The starting design is a 120-residue nanobody that sits against helices and adjoining loops of a PTS EIIA type-4 domain-containing protein from Lactobacillaceae. All structures and binding effects here are computed estimates, untested by experiment.

Target: MSKLVLTSHGRFCEELKKSVELIFGEQPEIYTLPLLPEEGEADYIKKFEAIKAETNGEKLIVLADLMGGTPANQISKYVMKGEDIDLYTGMNMPMCISYLNAQMTGQPLNLINDATAGVKLLNDMLPKQ

Starting nanobody: QVQLVESGGGLVQAGGSLRLSCAASGSDFRLILMGWYRQAPGKQRELVAAINIFGTLVYGDFVKGRFTISRGNAKNTVYLQMNSLSVEDTAVYYCAAIFVTPGMRQVEYWGQGTQVTVSS

Computed backbone of the complex, before any changes:
Amino acid sequence: MSKLVLTSHGRFCEELKKSVELIFGEQPEIYTLPLLPEEGEADYIKKFEAIKAETNGEKLIVLADLMGGTPANQISKYVMKGEDIDLYTGMNMPMCISYLNAQMTGQPLNLINDATAGVKLLNDMLPKQ
Amino acid sequence: QVQLVESGGGLVQAGGSLRLSCAASGSDFRLILMGWYRQAPGKQRELVAAINIFGTLVYGDFVKGRFTISRGNAKNTVYLQMNSLSVEDTAVYYCAAIFVTPGMRQVEYWGQGTQVTVSS
């Protein structure tokens, strides 16, 4: 069983969770980890350590907003140390939905494919008239 | 409360086909996922197929294109078209559904199960 952590510059991850919950209902097992404008790396790490403590050593699936951003870079240090974390970047709503669908059906995660498949030029799909 | 009613199970010869149906009734709750699981004697329950509110389909690995899940014309109804059946498909097939309550909580419901028996 894994836990989901959404992390971002600013409160994007919090709003993304809220948007997902409009569709799927409350998701108390989804954690959010914003990097706020007034926070440094130490503040961010302290919040991440609190999430790790609350999840009691369970595997974490971490979705970061931006490859190469501070959230992704800080979590990557834990991955490099060998912690049980799968770290994804380019977080979007289809990626979160993909996680929840896999959880509800007991199927393996397919986050990258589902996240990218959800990004379309809708003009190609609209009815012709 | 929500009731899930399965139908369409039975005895069929290997290579044959069956069509299972499931309808959910008795709820104002919003459906978000509906599908089929199966359990053979002495085995764990496993996903057969599911469909979400966006029409996204998920199949268990063993299906290999033989089964198709679809939504029915009636609200909260799904079908499972099962083709090229083999003895290994013999199991009790359960309909399952996940709803969101007005209190914004997910609730999961299961049908009573319908037996599918494939004879050689």

Numbering runs sequentially along each chain, with no antibody scheme, and every swap is in the binder. CDR1 meets target Leu22 to Phe24, Met104 and Thr105. CDR2 touches target Ile23, Ile97 and Gln107, while CDR3 follows target Phe24 to Glu26 and also reaches target Met104. The binder has its own Met104, in CDR3.

Does swapping Val58 to Thr and Arg105 to Lys make this a weaker binder? No, it is predicted to be far stronger, and becomes the running best. In CDR2, Thr58 keeps valine's contact with target Gln107, adds target Thr105 and hydrogen-bonds to target Asn101, which valine's side chain cannot do. In CDR3, Lys105 forms a salt bridge with target Glu26, where arginine has no lasting partner. Either swap could account for the gain.

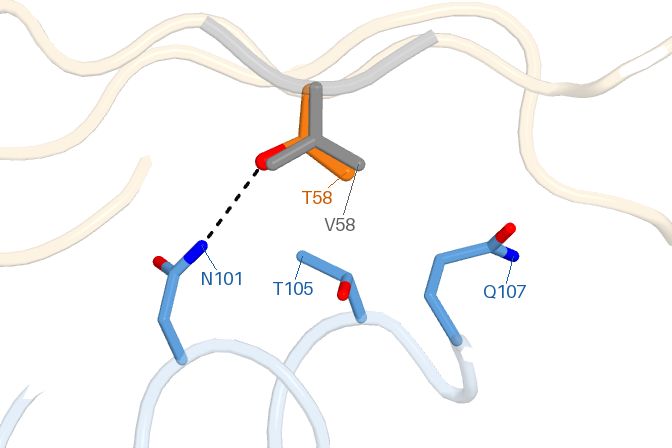
Val58 to Thr beside target Asn101, Thr105 and Gln107, with the old side chain gray, the new one orange and target residues blue. Throughout, dashed lines are the polar contacts of just the one model drawn; the description keeps to bonds found in a majority of the models.

Is the Met104 to Asn variant a stronger binder than the running best? No, it is predicted to be about equivalent, so methionine stays. Both residues rest against target Gly25 and Glu26 and hydrogen-bond to the latter, backbone to backbone. That bond needs no particular side chain, which may explain the tolerance.

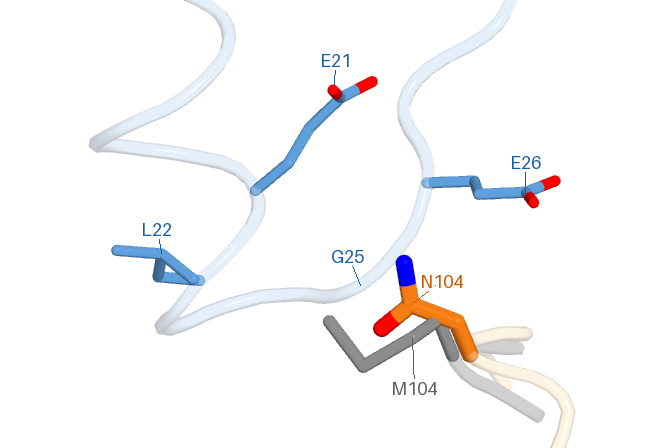
Binder Met104 to Asn, with target Glu21, Leu22, Gly25 and Glu26.

How would you characterise the impact of Arg30 to Phe on the bound state? The modelled complex is greatly destabilised. Arg30, in CDR1, hydrogen-bonds to the backbone of target Leu22 and Ile23 and leans on the latter. A phenyl ring cannot donate such bonds, probably the reason this variant has no reliable placement on the target.

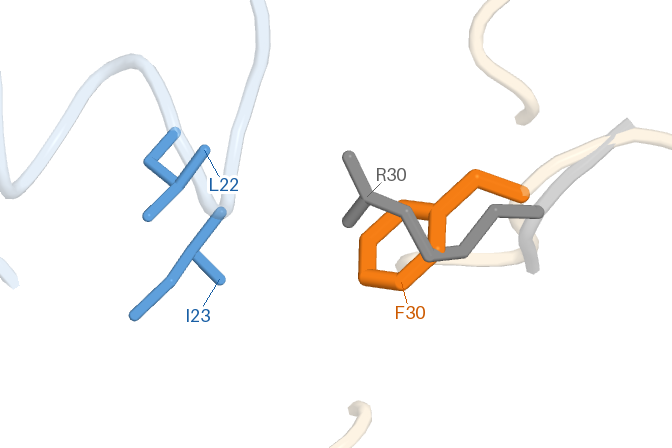
Arg30 to Phe, overlaid on the earlier design's pose, with target Leu22 and Ile23.

True or false: Asn52 to Gln with Tyr59 to His, both in CDR2, would boost affinity. False; predicted affinity falls sharply. The longer Gln52 still hydrogen-bonds to target Asn101, now reaching its backbone and target Thr105 too, while position 59 only grazes target Gln107 either way. But binder Thr58 loses its bond to Asn101, and binder Leu33 leaves Thr105. The extra reach may come at the neighbours' expense.

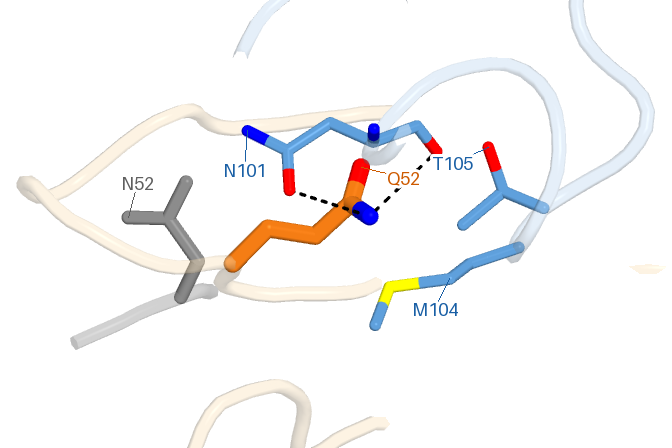
Asn52 to Gln, with target Asn101, Met104 and Thr105.

Does swapping Ile32 to Phe and Lys105 to Tyr weaken the binder? Yes, it is predicted to be far weaker. Ile32 in CDR1 nestles against target Phe24 and Met104, and Lys105 pairs with target Glu26. The variant's pose is too uncertain to read, but a ring may crowd the first site, and tyrosine lacks the charge for the second.

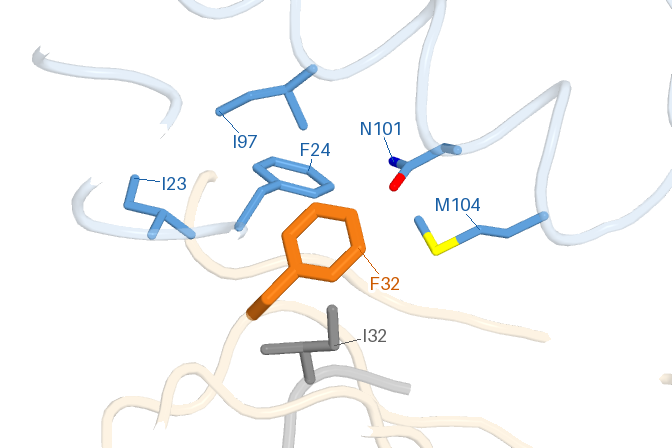
Ile32 to Phe, with target Ile23, Phe24, Ile97, Asn101 and Met104.

Is the variant with Ala50 to Tyr and Gly103 to Thr stronger than the running best? No, its computed binding is much weaker. Tyr50 in CDR2 makes fuller contact with target Thr105 than alanine does, while position 103 in CDR3 still only skims target Glu26. Binder Thr58 and Met104 lose their side-on fit against those residues, respectively, so added bulk may be displacing useful contacts.

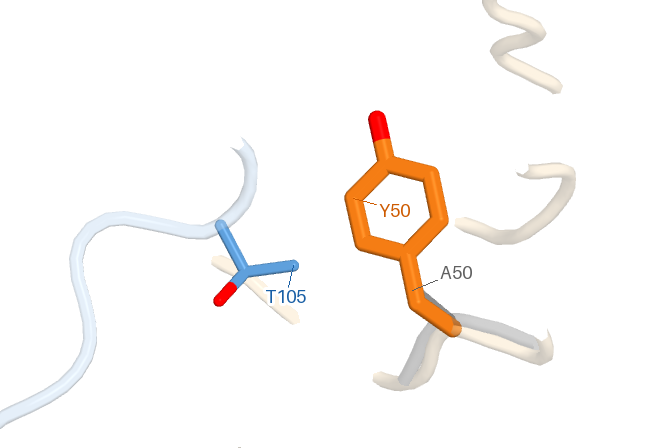
Ala50 to Tyr, with target Thr105.

What does Gln106 to Phe do to the bound state? It is predicted to destabilise it severely. Gln106 in CDR3 hydrogen-bonds to the backbone of target Phe24. With phenylalanine, no dependable binding arrangement emerges, plausibly because the side chain has no hydrogen-bond donor.

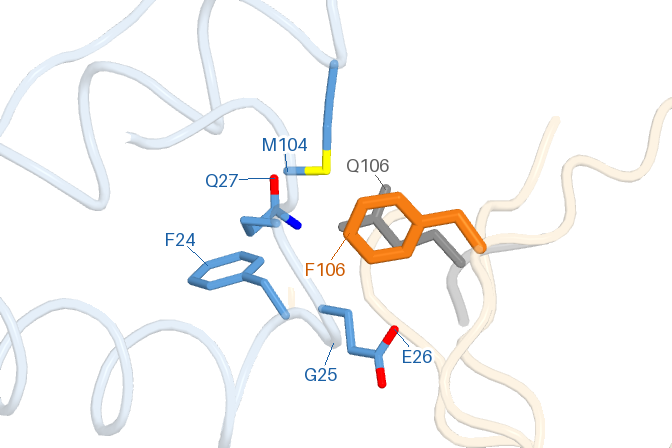
Gln106 to Phe, overlaid on the earlier design's pose, with target Phe24, Gly25, Glu26, Gln27 and Met104.

True or false: Ile98 to Trp with Val100 to Leu would raise affinity. False; predicted affinity goes down. Both swaps enlarge hydrophobic CDR3 residues. Trp98 meets target Met104 just as isoleucine does, but Leu100 trades valine's close fit on target Phe24 and Gly25 for glancing contacts from Leu22 to Gly25. Larger side chains seem to fit less snugly here.

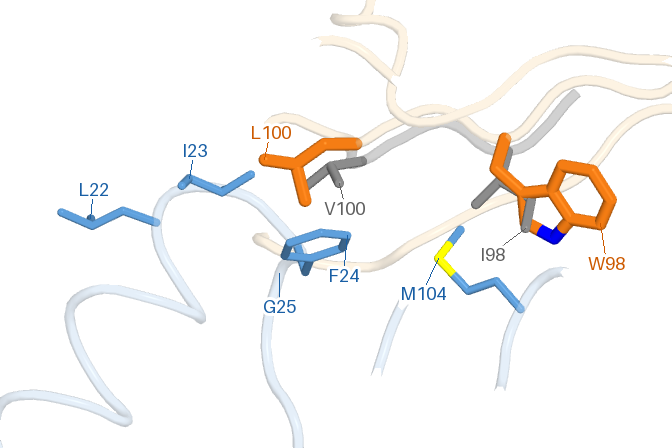
Val100 to Leu and Ile98 to Trp, with target Leu22 to Gly25 and Met104.

Does pairing Arg30 to Phe with Ile53 to Leu make a weaker binder? Yes, far weaker in the prediction, with no trustworthy pose. Ile53 in CDR2 only brushes target Ile23, whereas Arg30 bonds to the target backbone. Since Arg30 to Phe is very costly alone, it could explain the whole drop.

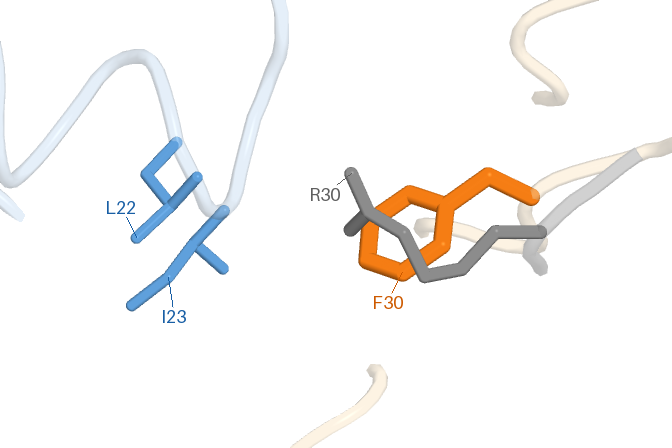
Arg30 to Phe in this variant, overlaid on the earlier design's pose, with target Leu22 and Ile23.

Is the variant with Phe54 to Leu and Gly103 to Arg a stronger binder? Yes, it is predicted to be stronger, and both swaps join the running best. Leu54 in CDR2 keeps target Ile97 but gives up target Ile23 and Phe24, while binder Ile53 settles against Phe24. Arg103, like glycine, hardly engages target Glu26. The loop may repack more comfortably, but the contacts offer no clear explanation.

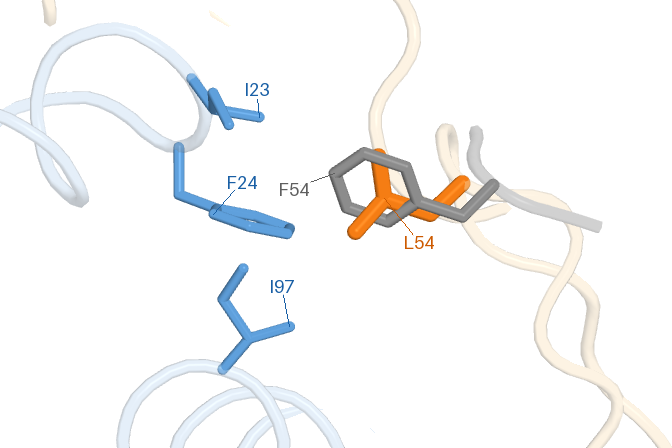
Phe54 to Leu, with target Ile23, Phe24 and Ile97.

How do Ala50 to His and Tyr59 to Thr affect the bound state? The computed complex is strongly destabilised, and its geometry is uncertain. The original residues make only faint contact with target Thr105 and Gln107, respectively. Position 50 may lack room for a ring, or Tyr59 may support the nanobody's own structure.

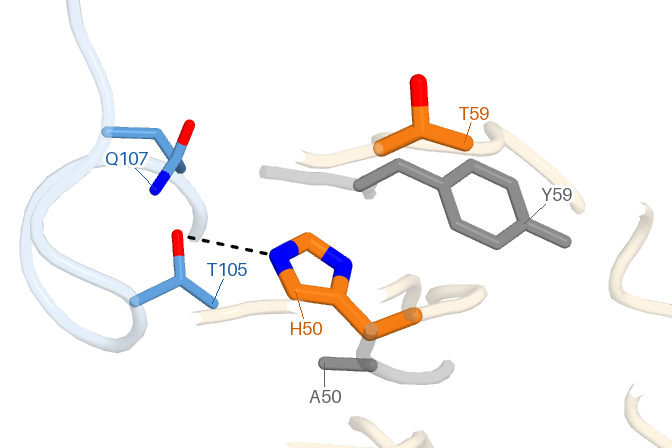
Ala50 to His and Tyr59 to Thr, with target Thr105 and Gln107.

True or false: Thr58 to Asn with Tyr59 to Pro would improve affinity. False; expected affinity drops steeply. Pro59 sits closer to target Gln107, but Asn58 keeps neither threonine's hydrogen bond to target Asn101 nor its contacts with target Thr105 and Gln107. The binder's framework Tyr37 also loses its bond to the backbone of target Met104. Proline may distort this stretch of CDR2.

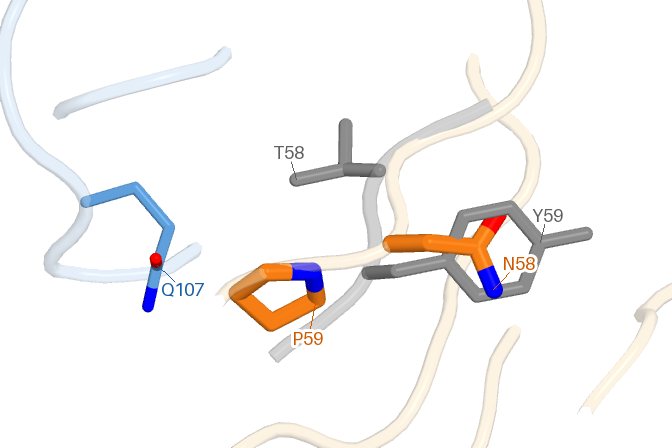
Thr58 to Asn and Tyr59 to Pro near target Gln107, with the old binder overlaid on the new pose.

Does Thr56 to Trp make this a weaker binder? No, it is predicted to be stronger, and becomes the running best. Thr56 in CDR2 scarcely reaches target Asn101, whereas tryptophan spreads across target Pro94, Ile97, Ser98 and Asp114. This swap comes alone, so it earns the credit, probably because the broad ring buries helical surface that threonine leaves uncovered.

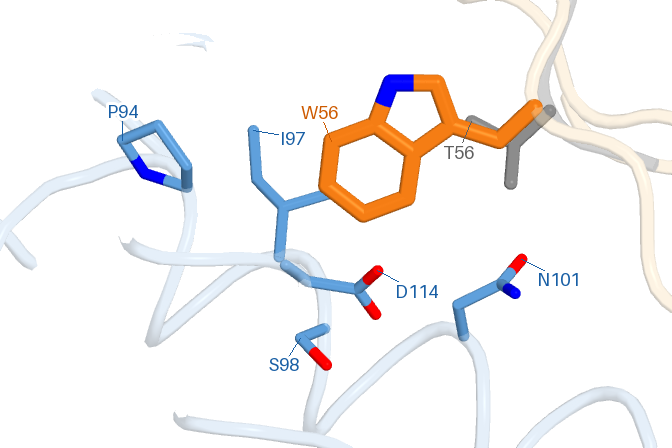
Thr56 to Trp, with target Pro94, Ile97, Ser98, Asn101 and Asp114.

Is the variant with Leu54 to Asp and Lys105 to Val stronger than the running best? No, modelled binding is far weaker. Charged Asp54 is a poor partner for hydrophobic target Ile97 and nearly loses touch with it, while Val105 forfeits the salt bridge to target Glu26. Binder Trp56 also slips from target Pro94 and Ile97 toward Asn101. Both swaps may contribute.

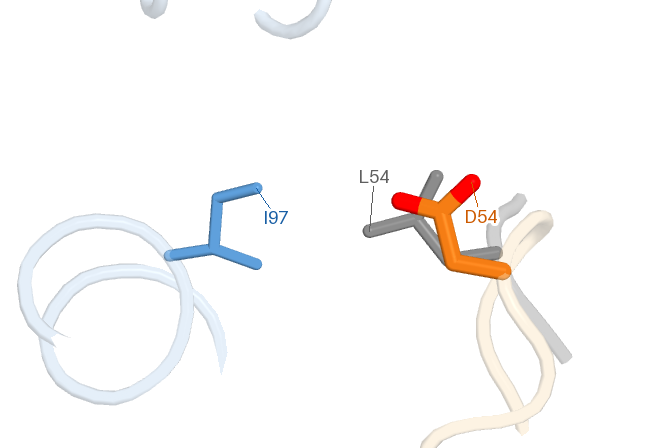
Leu54 to Asp, with target Ile97.

What is the impact of Trp56 to Ile and Lys105 to Arg on the bound state? It is destabilised in the prediction. Ile56 replaces the ring's wide footprint with light touches on target Ile97 and Asn101. Arg105 keeps the positive charge but loses the salt bridge to target Glu26, suggesting that shape matters too.

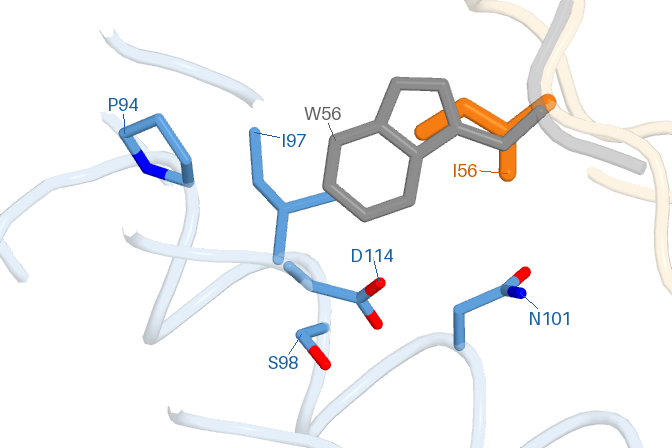
Trp56 to Ile, with target Pro94, Ile97, Ser98, Asn101 and Asp114.

True or false: Met104 to Arg with Gln106 to Trp would boost affinity. False; predicted affinity stays about level, and neither swap is kept. Arg104 retains the backbone bond and adds salt bridges to target Glu21 and Glu26, but leaves target Leu22 and Gly25. Trp106 preserves the bond to target Phe24 and adds contact with target Gln27, Leu100, Gln103 and Met104. Its ring NH, which phenylalanine lacks, may explain the tolerance, though it is unclear why the additions bring no gain.

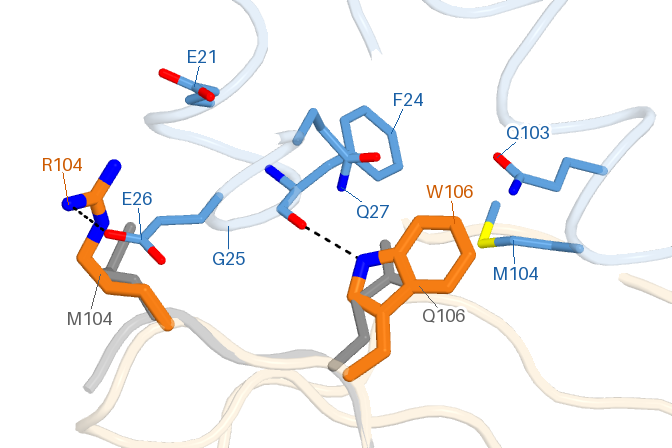
Binder Met104 to Arg and Gln106 to Trp, with target Glu21, Phe24 to Gln27, Gln103 and Met104.

Does swapping Trp56 to Ile and Met104 to Lys weaken binding? Yes, predicted binding is weaker. Lys104 holds the backbone bond to target Glu26 but loses target Leu22 and Gly25, and Ile56 again gives up most of tryptophan's patch. Since binder position 104 tolerates other swaps, losing the ring is the likelier cause.

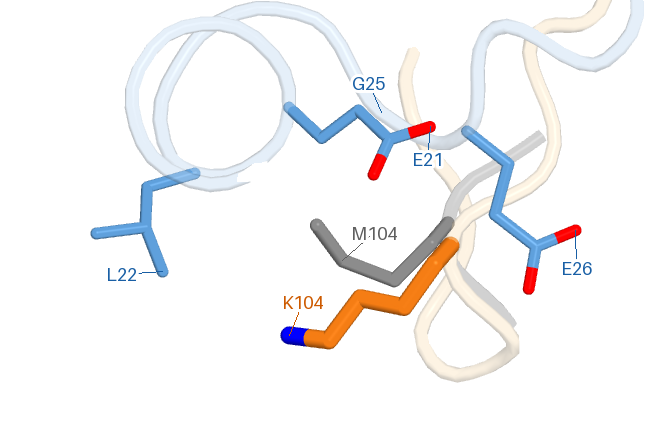
Binder Met104 to Lys, with target Glu21, Leu22, Gly25 and Glu26.

Is the variant with Thr58 to Pro and Arg103 to Asn a stronger binder? No, it is computed to be far weaker. Proline has no hydroxyl to offer target Asn101 and also loses target Thr105 and Gln107. Binder position 103 remains at the fringe of target Glu26, so suspicion falls mainly on Pro58.

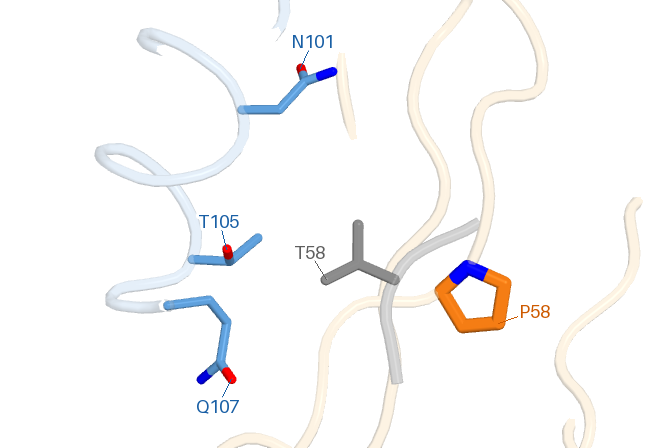
Thr58 to Pro, with target Asn101, Thr105 and Gln107.

The best design overall carries Phe54 to Leu, Thr56 to Trp, Val58 to Thr, Gly103 to Arg and Arg105 to Lys. It is predicted to bind far better than the start, with a confidently modelled interface.

Final nanobody: QVQLVESGGGLVQAGGSLRLSCAASGSDFRLILMGWYRQAPGKQRELVAAINILGWLTYGDFVKGRFTISRGNAKNTVYLQMNSLSVEDTAVYYCAAIFVTPRMKQVEYWGQGTQVTVSS

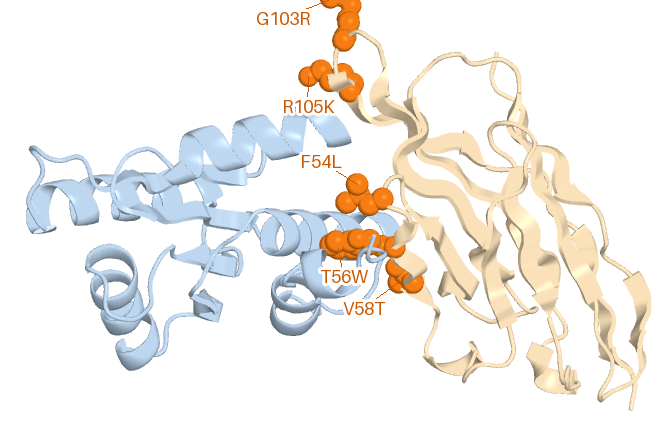
The whole final complex, with the target pale blue, the binder pale orange and side chains that differ from the start as orange spheres.

Along the target's Leu22 to Glu26 stretch, the predictions favour hydrogen bonds to the backbone: from arginine at binder position 30, and from a donor such as glutamine or tryptophan at 106. Lysine at 105 reaches target Glu26 better than arginine does, while binder position 104 bonds through its backbone and allows some variety.

On the target's helical face, they favour a broad tryptophan at binder position 56, a hydrophobic residue such as leucine at 54, and compact polar Asn52 and Thr58 to engage target Asn101. Of the retained swaps, only the tryptophan's benefit is seen in isolation.

The predictions argue against phenylalanine at binder positions 30 and 106. Less certainly, because the swaps come in pairs, they also discourage extra bulk at 32, 50, 52, 98 and 100, a negative charge at 54, and replacing Thr58 or Tyr59.